Side-chain swaps in a minibinder against a bacterial nucleotidyltransferase domain

The target was a bacterial nucleotidyltransferase domain-containing protein. The site took in a helical stretch of acidic and nonpolar residues, nearby loops and aspartates on the strands.

Target sequence: MDLKPEHRRIICDIFATHLPDREVRLFGSRATGTAKPNSDIDLVVMGDDPLPLTTMRILRDSFDDSDLPFQVDLVDWVETSEEFRKIIETTAIRLIPEEIRS

Starting minibinder, 63 residues: NPLEREELLALLREMMEMAAKDYFDALERVERNGGDPDDQDDAEAYLKAFKAIYRAYRALLAQ

Predicted starting complex, target first:
């Protein structure tokens, strides 16, 4: 994934504060290897239930207030389309929980 | 108008599906054509379209 460790840490800290129990995946150009220096950070929140609109608002505000130098776009997996879900299943990279090295 | 709202929500969901399909097709062309910049530009544009439609859908849900 095209994401610096310090930026990943900011993202993980925000999710740990506001939404600690959901898997989050990176998608878009940073997941497919086509990112430009100023590319957005595209995140999808996985799960079986829709995110409350207030939680989405809190997360967006937290990212806007953070030291991340990029726009963060959040998508709720449950509230998307079937074709988008196929794209996530084939291209997205798990960000949270962090994969464990053996 | 509640009826018109439900119809608009359904339209936005359909538009998301179409944009996602276009994004997927562009990604396949990037792979097939060796990372051609025009195919990458298409993929970027379709993903931006998908995200804009998604944001409109979520904003309407919030009303």
């Amino acid at each position: 994934m095209d994401l610096k460790p310090e930026h990943r840490r900011i993202i993980c800290d925000i999710f740990a504060t506001h939404l600690p129990d959901r898997e989050v995946r990176l998608f878009g150009s940073r997941a497919t290897g086509t990112a430009k220096p100023n590319s957005d950070i595209d995140l999808v929140v996985m799960g079986d239930d829709p995110l409350p609109l207030t939680t989405m608002r809190i997360l967006r505000d937290s990212f806007d207030d953070s030291d991340l130098p990029f726009q963060v776009d959040l998508v709720d997996w449950v509230e998307t389309s079937e074709e988008f879900r196929k794209i996530i299943e084939t291209t997205a990279i798990r960000l949270i929980p962090e994969e464990i090295r053996s | 108008n509640p009826l018109e709202r439900e119809e608009l929500l359904a339209l936005l969901r359909e538009m998301m599906e179409m944009a996602a399909k276009d994004y997927f097709d562009a990604l396949e062309r990037v792979e097939r054509n060796g990372g051609d910049p025009d195919d990458q530009d298409d993929a970027e544009a379709y993903l931006k379209a998908f995200k804009a439609i998604y944001r409109a859908y979520r904003a309407l849900l919030a009303q």

All structures and rankings here were computed, not measured. Each candidate carried one swap in the parent, the best design so far, and replaced it only by ranking higher.

F50I, in the binder's second helix, ranked lower. Phe50 had rested against target Thr80 and Phe84, whereas isoleucine reached only Phe84, and binder Glu17 lost its hydrogen bonds to target Ser81 and Glu82. New packing along the first helix apparently did not make up for these losses.

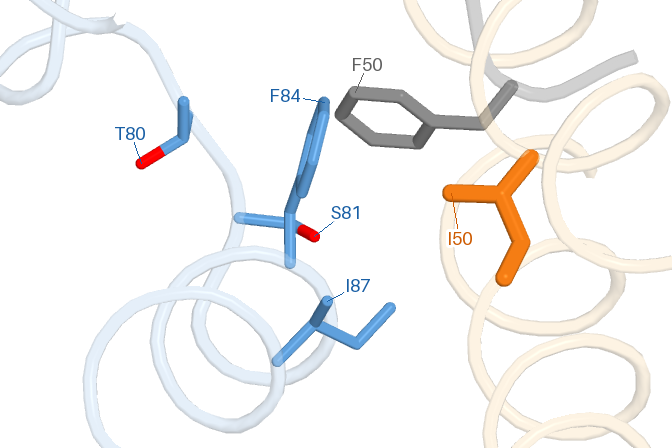
F50I near target Thr80, Ser81, Phe84 and Ile87, with the old side chain gray, the new one orange and target residues blue. These views use one predicted model apiece and draw its polar contacts as dashes; some don't hold up in repeat predictions, and the text doesn't count them.

L47Q, a turn earlier, also ranked lower. The leucine had touched target Phe27, and glutamine gave that up for a hydrogen bond to target Asp42. A polar group must shed water to enter an interface, so the bond probably did not repay the lost nonpolar contact.

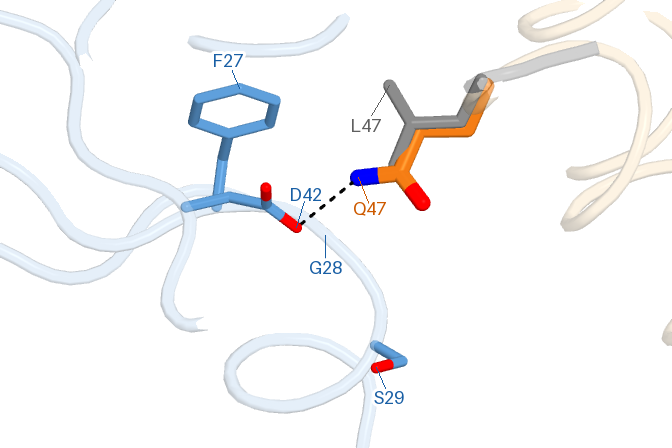
L47Q with target Phe27, Gly28, Ser29 and Asp42.

E6R, early in the first helix, ranked higher and became the parent. Neither residue held a steady contact with the target, but the binder settled differently. Its Arg13 gained a salt bridge to target Glu83, Met16 packed against that glutamate, and Phe24 reached target Thr90, while binder Glu17 let go of target Ser81 and Glu82. A less negative binder may have suited this acidic site, though any such effect was indirect.

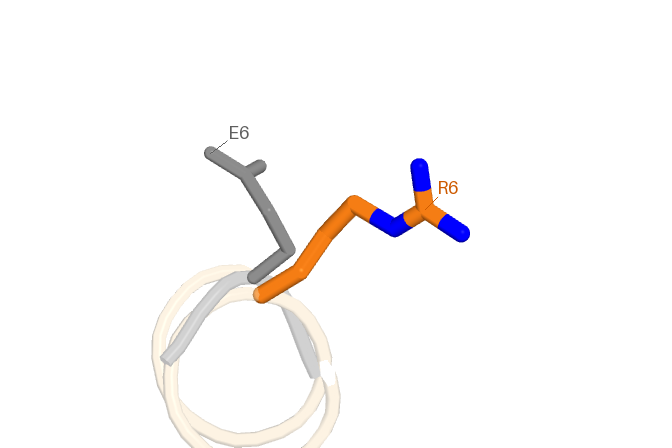
E6R, with the old binder laid onto the new pose and no target residue close enough to draw.

A20V, in the first helix, left the ranking about the same. Valine kept alanine's contact with target Ile87 and added one with Glu83. There seemed to be room for the extra bulk but little reward, and Ala20 stayed.

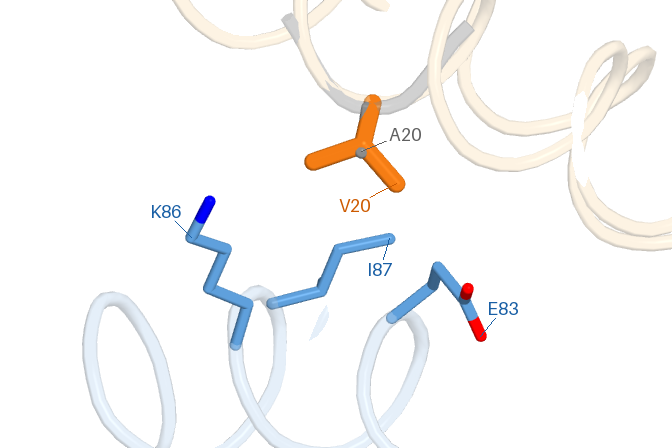
A20V with target Glu83, Lys86 and Ile87.

D41Q, in the second helix, came out level with the parent. A salt bridge to target Lys36 dwindled to a glancing contact, while binder Lys51 gained packing against target Asp73. The bridge to Lys36 therefore appeared dispensable.

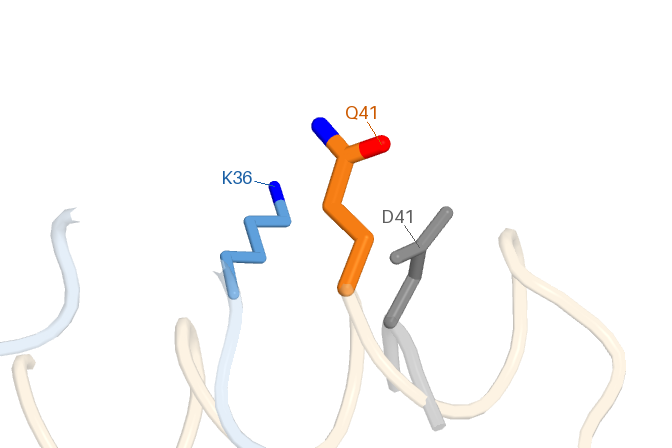
D41Q beside target Lys36.

With K51R, also in the second helix, the candidate ranked far lower. Arginine preserved lysine's salt bridges to target Asp42 and Asp73 and even packed against Asp73, although binder Glu44 lost its hydrogen bond to target Ser39. These contacts hardly explained so large a fall. Perhaps the broad guanidinium group fitted the aspartates less well than a compact amine.

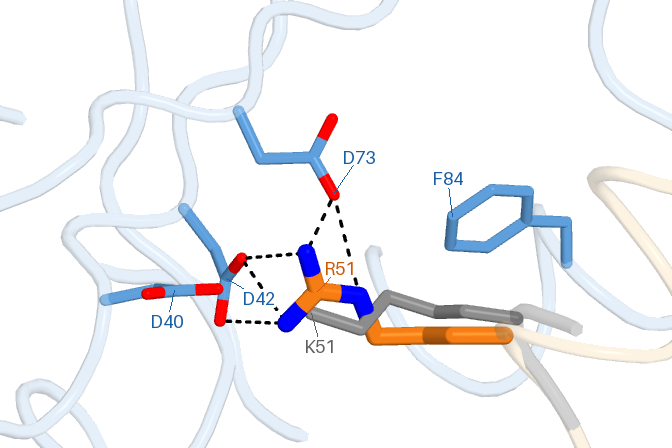
K51R with target Asp40, Asp42, Asp73 and Phe84.

Y54M, a turn further along, ranked far lower too. Tyr54 had hydrogen-bonded to the backbone of target Glu79 and lain against Thr80, Ser81 and Phe84. Methionine touched only target Val75, and the binder shifted, losing the contacts its Arg13, Met16 and Phe24 had gained with E6R. A flexible chain seemed a poor substitute for a ring that could both pack and donate a hydrogen bond.

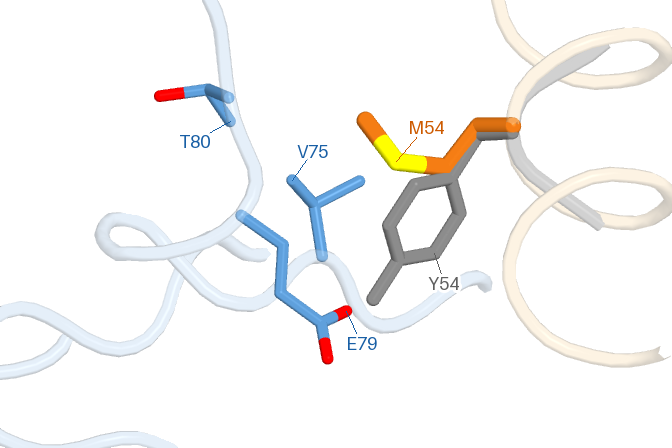
Y54M near target Val75, Glu79 and Thr80, with the old binder laid onto the new pose.

The first-helix swap Y23I sent the ranking far lower. Isoleucine still touched target Ile87, as tyrosine had, but the pose moved. Binder Arg13 and Met16 came away from target Glu83, and binder Phe24 from target Thr90. The tyrosine's shape may have helped set how the helix lay, in a way a shorter, branched side chain could not.

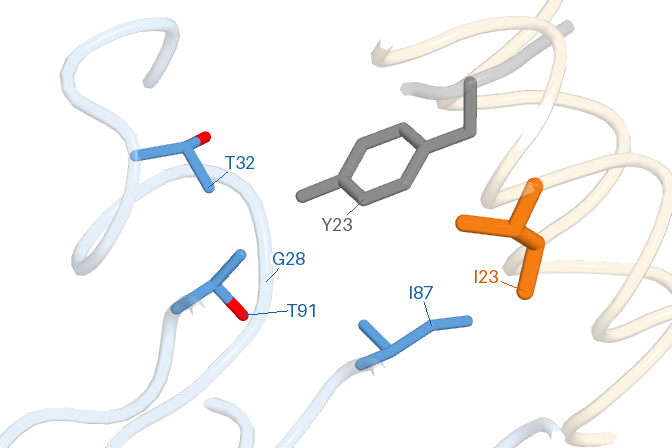
Y23I with target Gly28, Thr32, Ile87 and Thr91.

L27A, on the next turn, likewise ranked far lower. Leucine had leaned on target Thr32, and alanine made no lasting contact. The binder again slid, bringing its Ala20 onto target Glu83 and Phe84 and giving up the same Arg13, Met16 and Phe24 contacts. Leu27 probably braced this end of the helix.

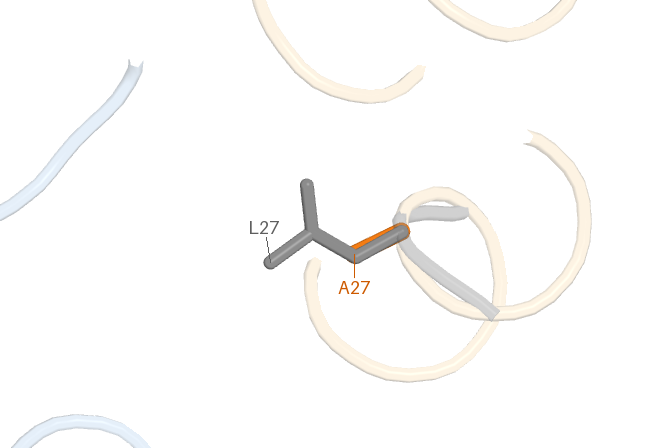
L27A, with the old binder superimposed on the new pose and no target residue near enough to show.

Y54H, in the second helix, ranked higher and was carried forward with E6R. Histidine kept the packing against target Ser81 and Phe84, dropped that against Thr80, and hydrogen-bonded to the backbone of Ser81 instead of Glu79. The gain came even though binder Arg55 lost a salt bridge to target Asp73. Set beside methionine, this suggested that the position suited a hydrogen-bonding ring, with the smaller ring fitting better.

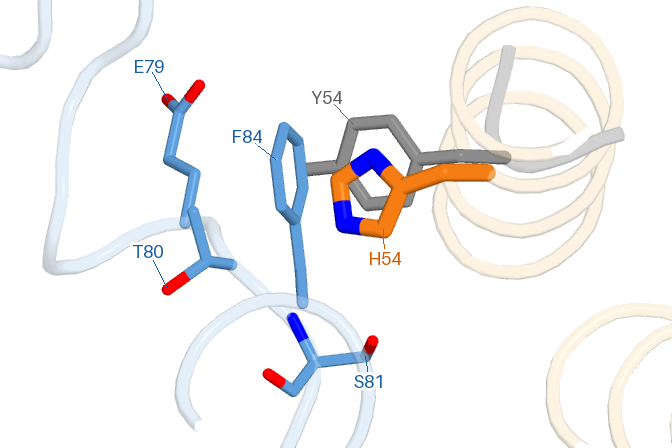
Y54H with target Glu79, Thr80, Ser81 and Phe84.

R13H, in the first helix, made no real difference to the ranking. Histidine lost arginine's salt bridge to target Glu83, and binder Met16 left that residue too. These contacts thus seemed to matter little by themselves, and their loss in earlier candidates was more likely a sign of the shifted pose than the cause of the fall.

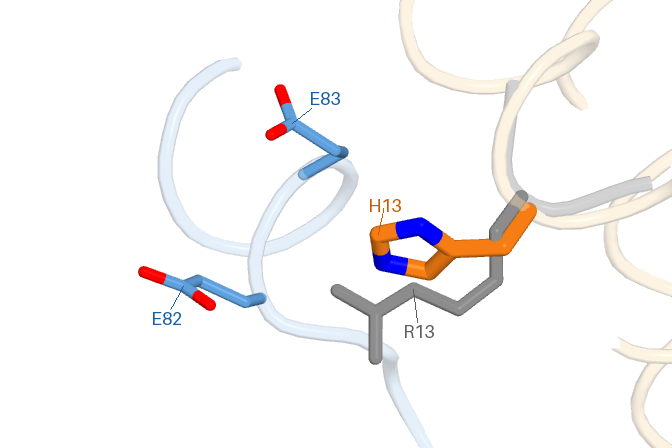
R13H near target Glu82 and Glu83.

A20V, now tried on the parent carrying His54, again ranked about level. As before, valine added target Glu83 to the existing Ile87 contact without evident benefit, and it was not kept.

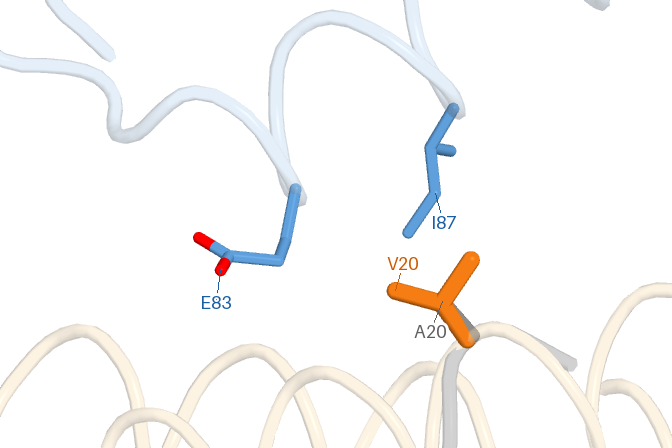
A20V with target Glu83 and Ile87.

F50W ranked far lower. In this parent, Phe50 sat among target Glu83, Phe84 and Ile87. Tryptophan kept only Phe84 of these and reached Val75, and the binder moved, pulling its Met16 off target Ser81 and Glu83 and breaking its Arg13 salt bridge. The indole was probably too large for the space the phenyl ring had filled.

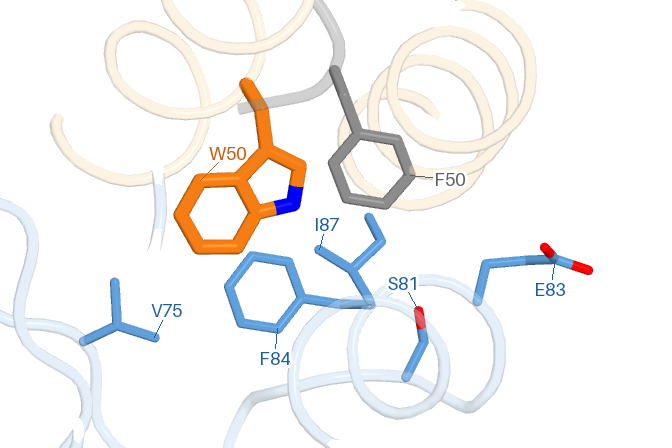
F50W with target Val75, Ser81, Glu83, Phe84 and Ile87.

Y57W, near the end of the second helix, ranked higher and joined E6R and Y54H in the parent. Tyrosine had made no steady contact, whereas tryptophan lay against target Ser81, which binder His54 also touched. No other contact changed, so the larger ring plausibly extended the interface without disturbing it.

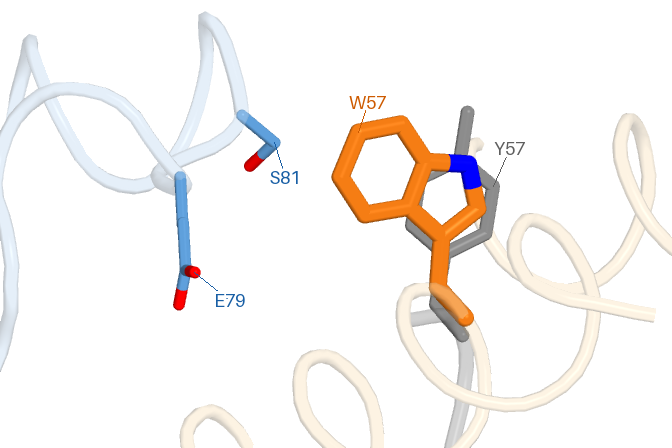
Y57W beside target Glu79 and Ser81.

L47F ranked about even with this new parent and was not retained. Leucine, by now against target Ile87, gave way to a ring that touched target Phe27, Gly28 and Asp42, and binder Glu44 lost its bond to target Ser39. Unlike glutamine, phenylalanine kept the position nonpolar, which may explain the even trade.

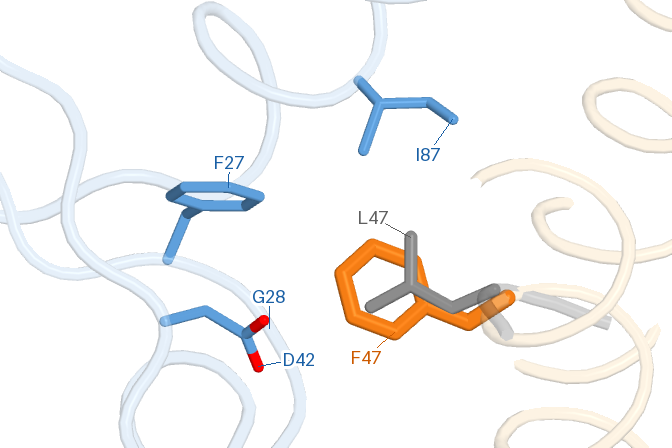
L47F with target Phe27, Gly28, Asp42 and Ile87.

The F50A candidate ranked lower. Alanine still touched target Phe84 but no longer reached Glu83 or Ile87, and binder Leu47 also lost Ile87. Gains elsewhere, including binder Tyr23 against target Thr91, did not compensate. Like isoleucine, alanine probably left the space underfilled.

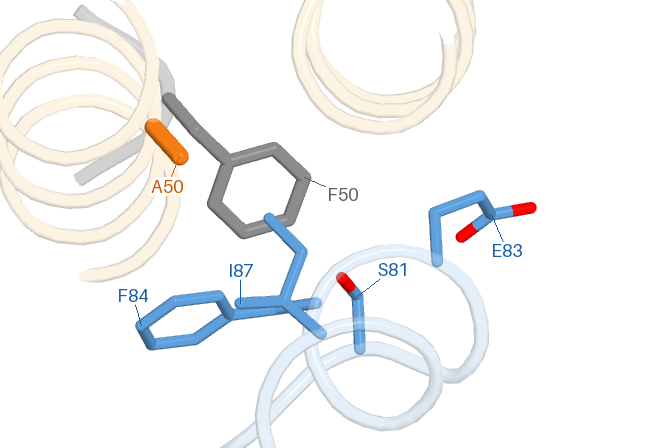
F50A with target Ser81, Glu83, Phe84 and Ile87.

After E44S, in the second helix, the ranking was essentially unchanged and the parent stood. The short serine lost glutamate's hydrogen bond to target Ser39, while binder Arg58 gained a salt bridge to target Glu79. The Ser39 bond looked expendable, making it an unlikely explanation for the K51R result.

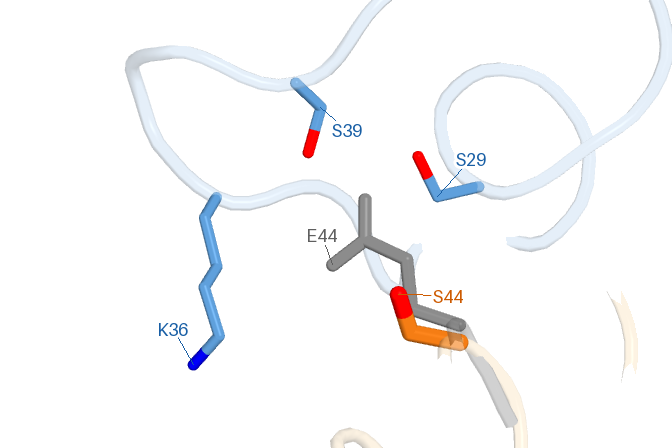
E44S near target Ser29, Lys36 and Ser39.

F50W, repeated with Trp57 in place, once more ranked far lower. The indole exchanged target Glu83 and Ile87 for Val75 and Thr80 while staying on Phe84. The pose shifted and binder Met16 again lost target Ser81 and Glu83, supporting the inference that this ring was too bulky.

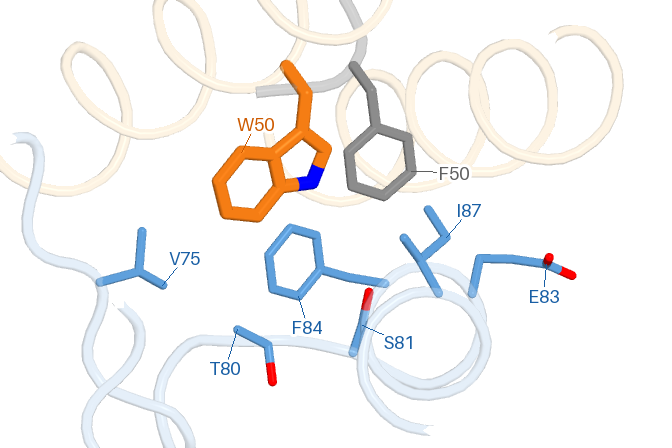
F50W with target Val75, Thr80, Ser81, Glu83, Phe84 and Ile87.

The best design overall carried E6R, Y54H and Y57W. It ranked far higher than the start, and its interface was predicted with confidence.

Final sequence: NPLERRELLALLREMMEMAAKDYFDALERVERNGGDPDDQDDAEAYLKAFKAIHRAWRALLAQ

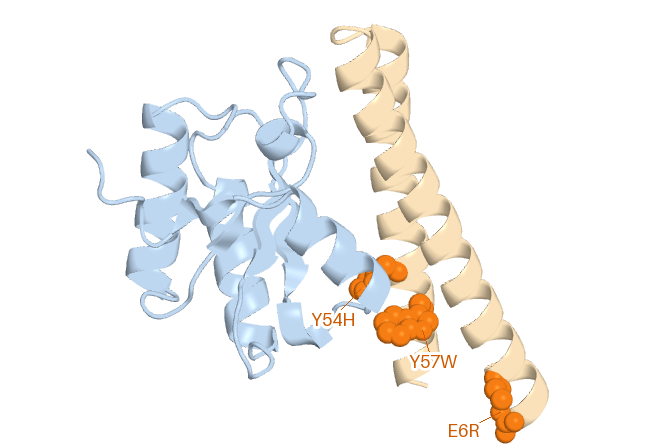
The final complex, with the target pale blue, the binder pale orange and the side chains changed by E6R, Y54H and Y57W as orange spheres.

Taken together, the predictions favored a binder that fitted closely around target Ser81, Phe84 and Ile87. On the binder's second helix, that meant phenylalanine at 50, a hydrogen-bonding ring at 54, preferably histidine, and tryptophan at 57. It also meant a nonpolar residue at 47 and lysine at 51, facing target Asp42 and Asp73. On the first helix, they favored Tyr23 against target Ile87, Leu27 against target Thr32, and arginine over glutamate at 6, away from the contact surface.

The predictions were largely indifferent to valine at binder position 20 and to losing the individual polar contacts at 13, 41 and 44. They disfavored shrinking or enlarging Phe50, glutamine at 47, arginine at 51, methionine at 54, and the smaller side chains tried at 23 and 27. Most of the largest falls came with a shifted pose, so the side chains that appeared to seat the helices were the ones to preserve.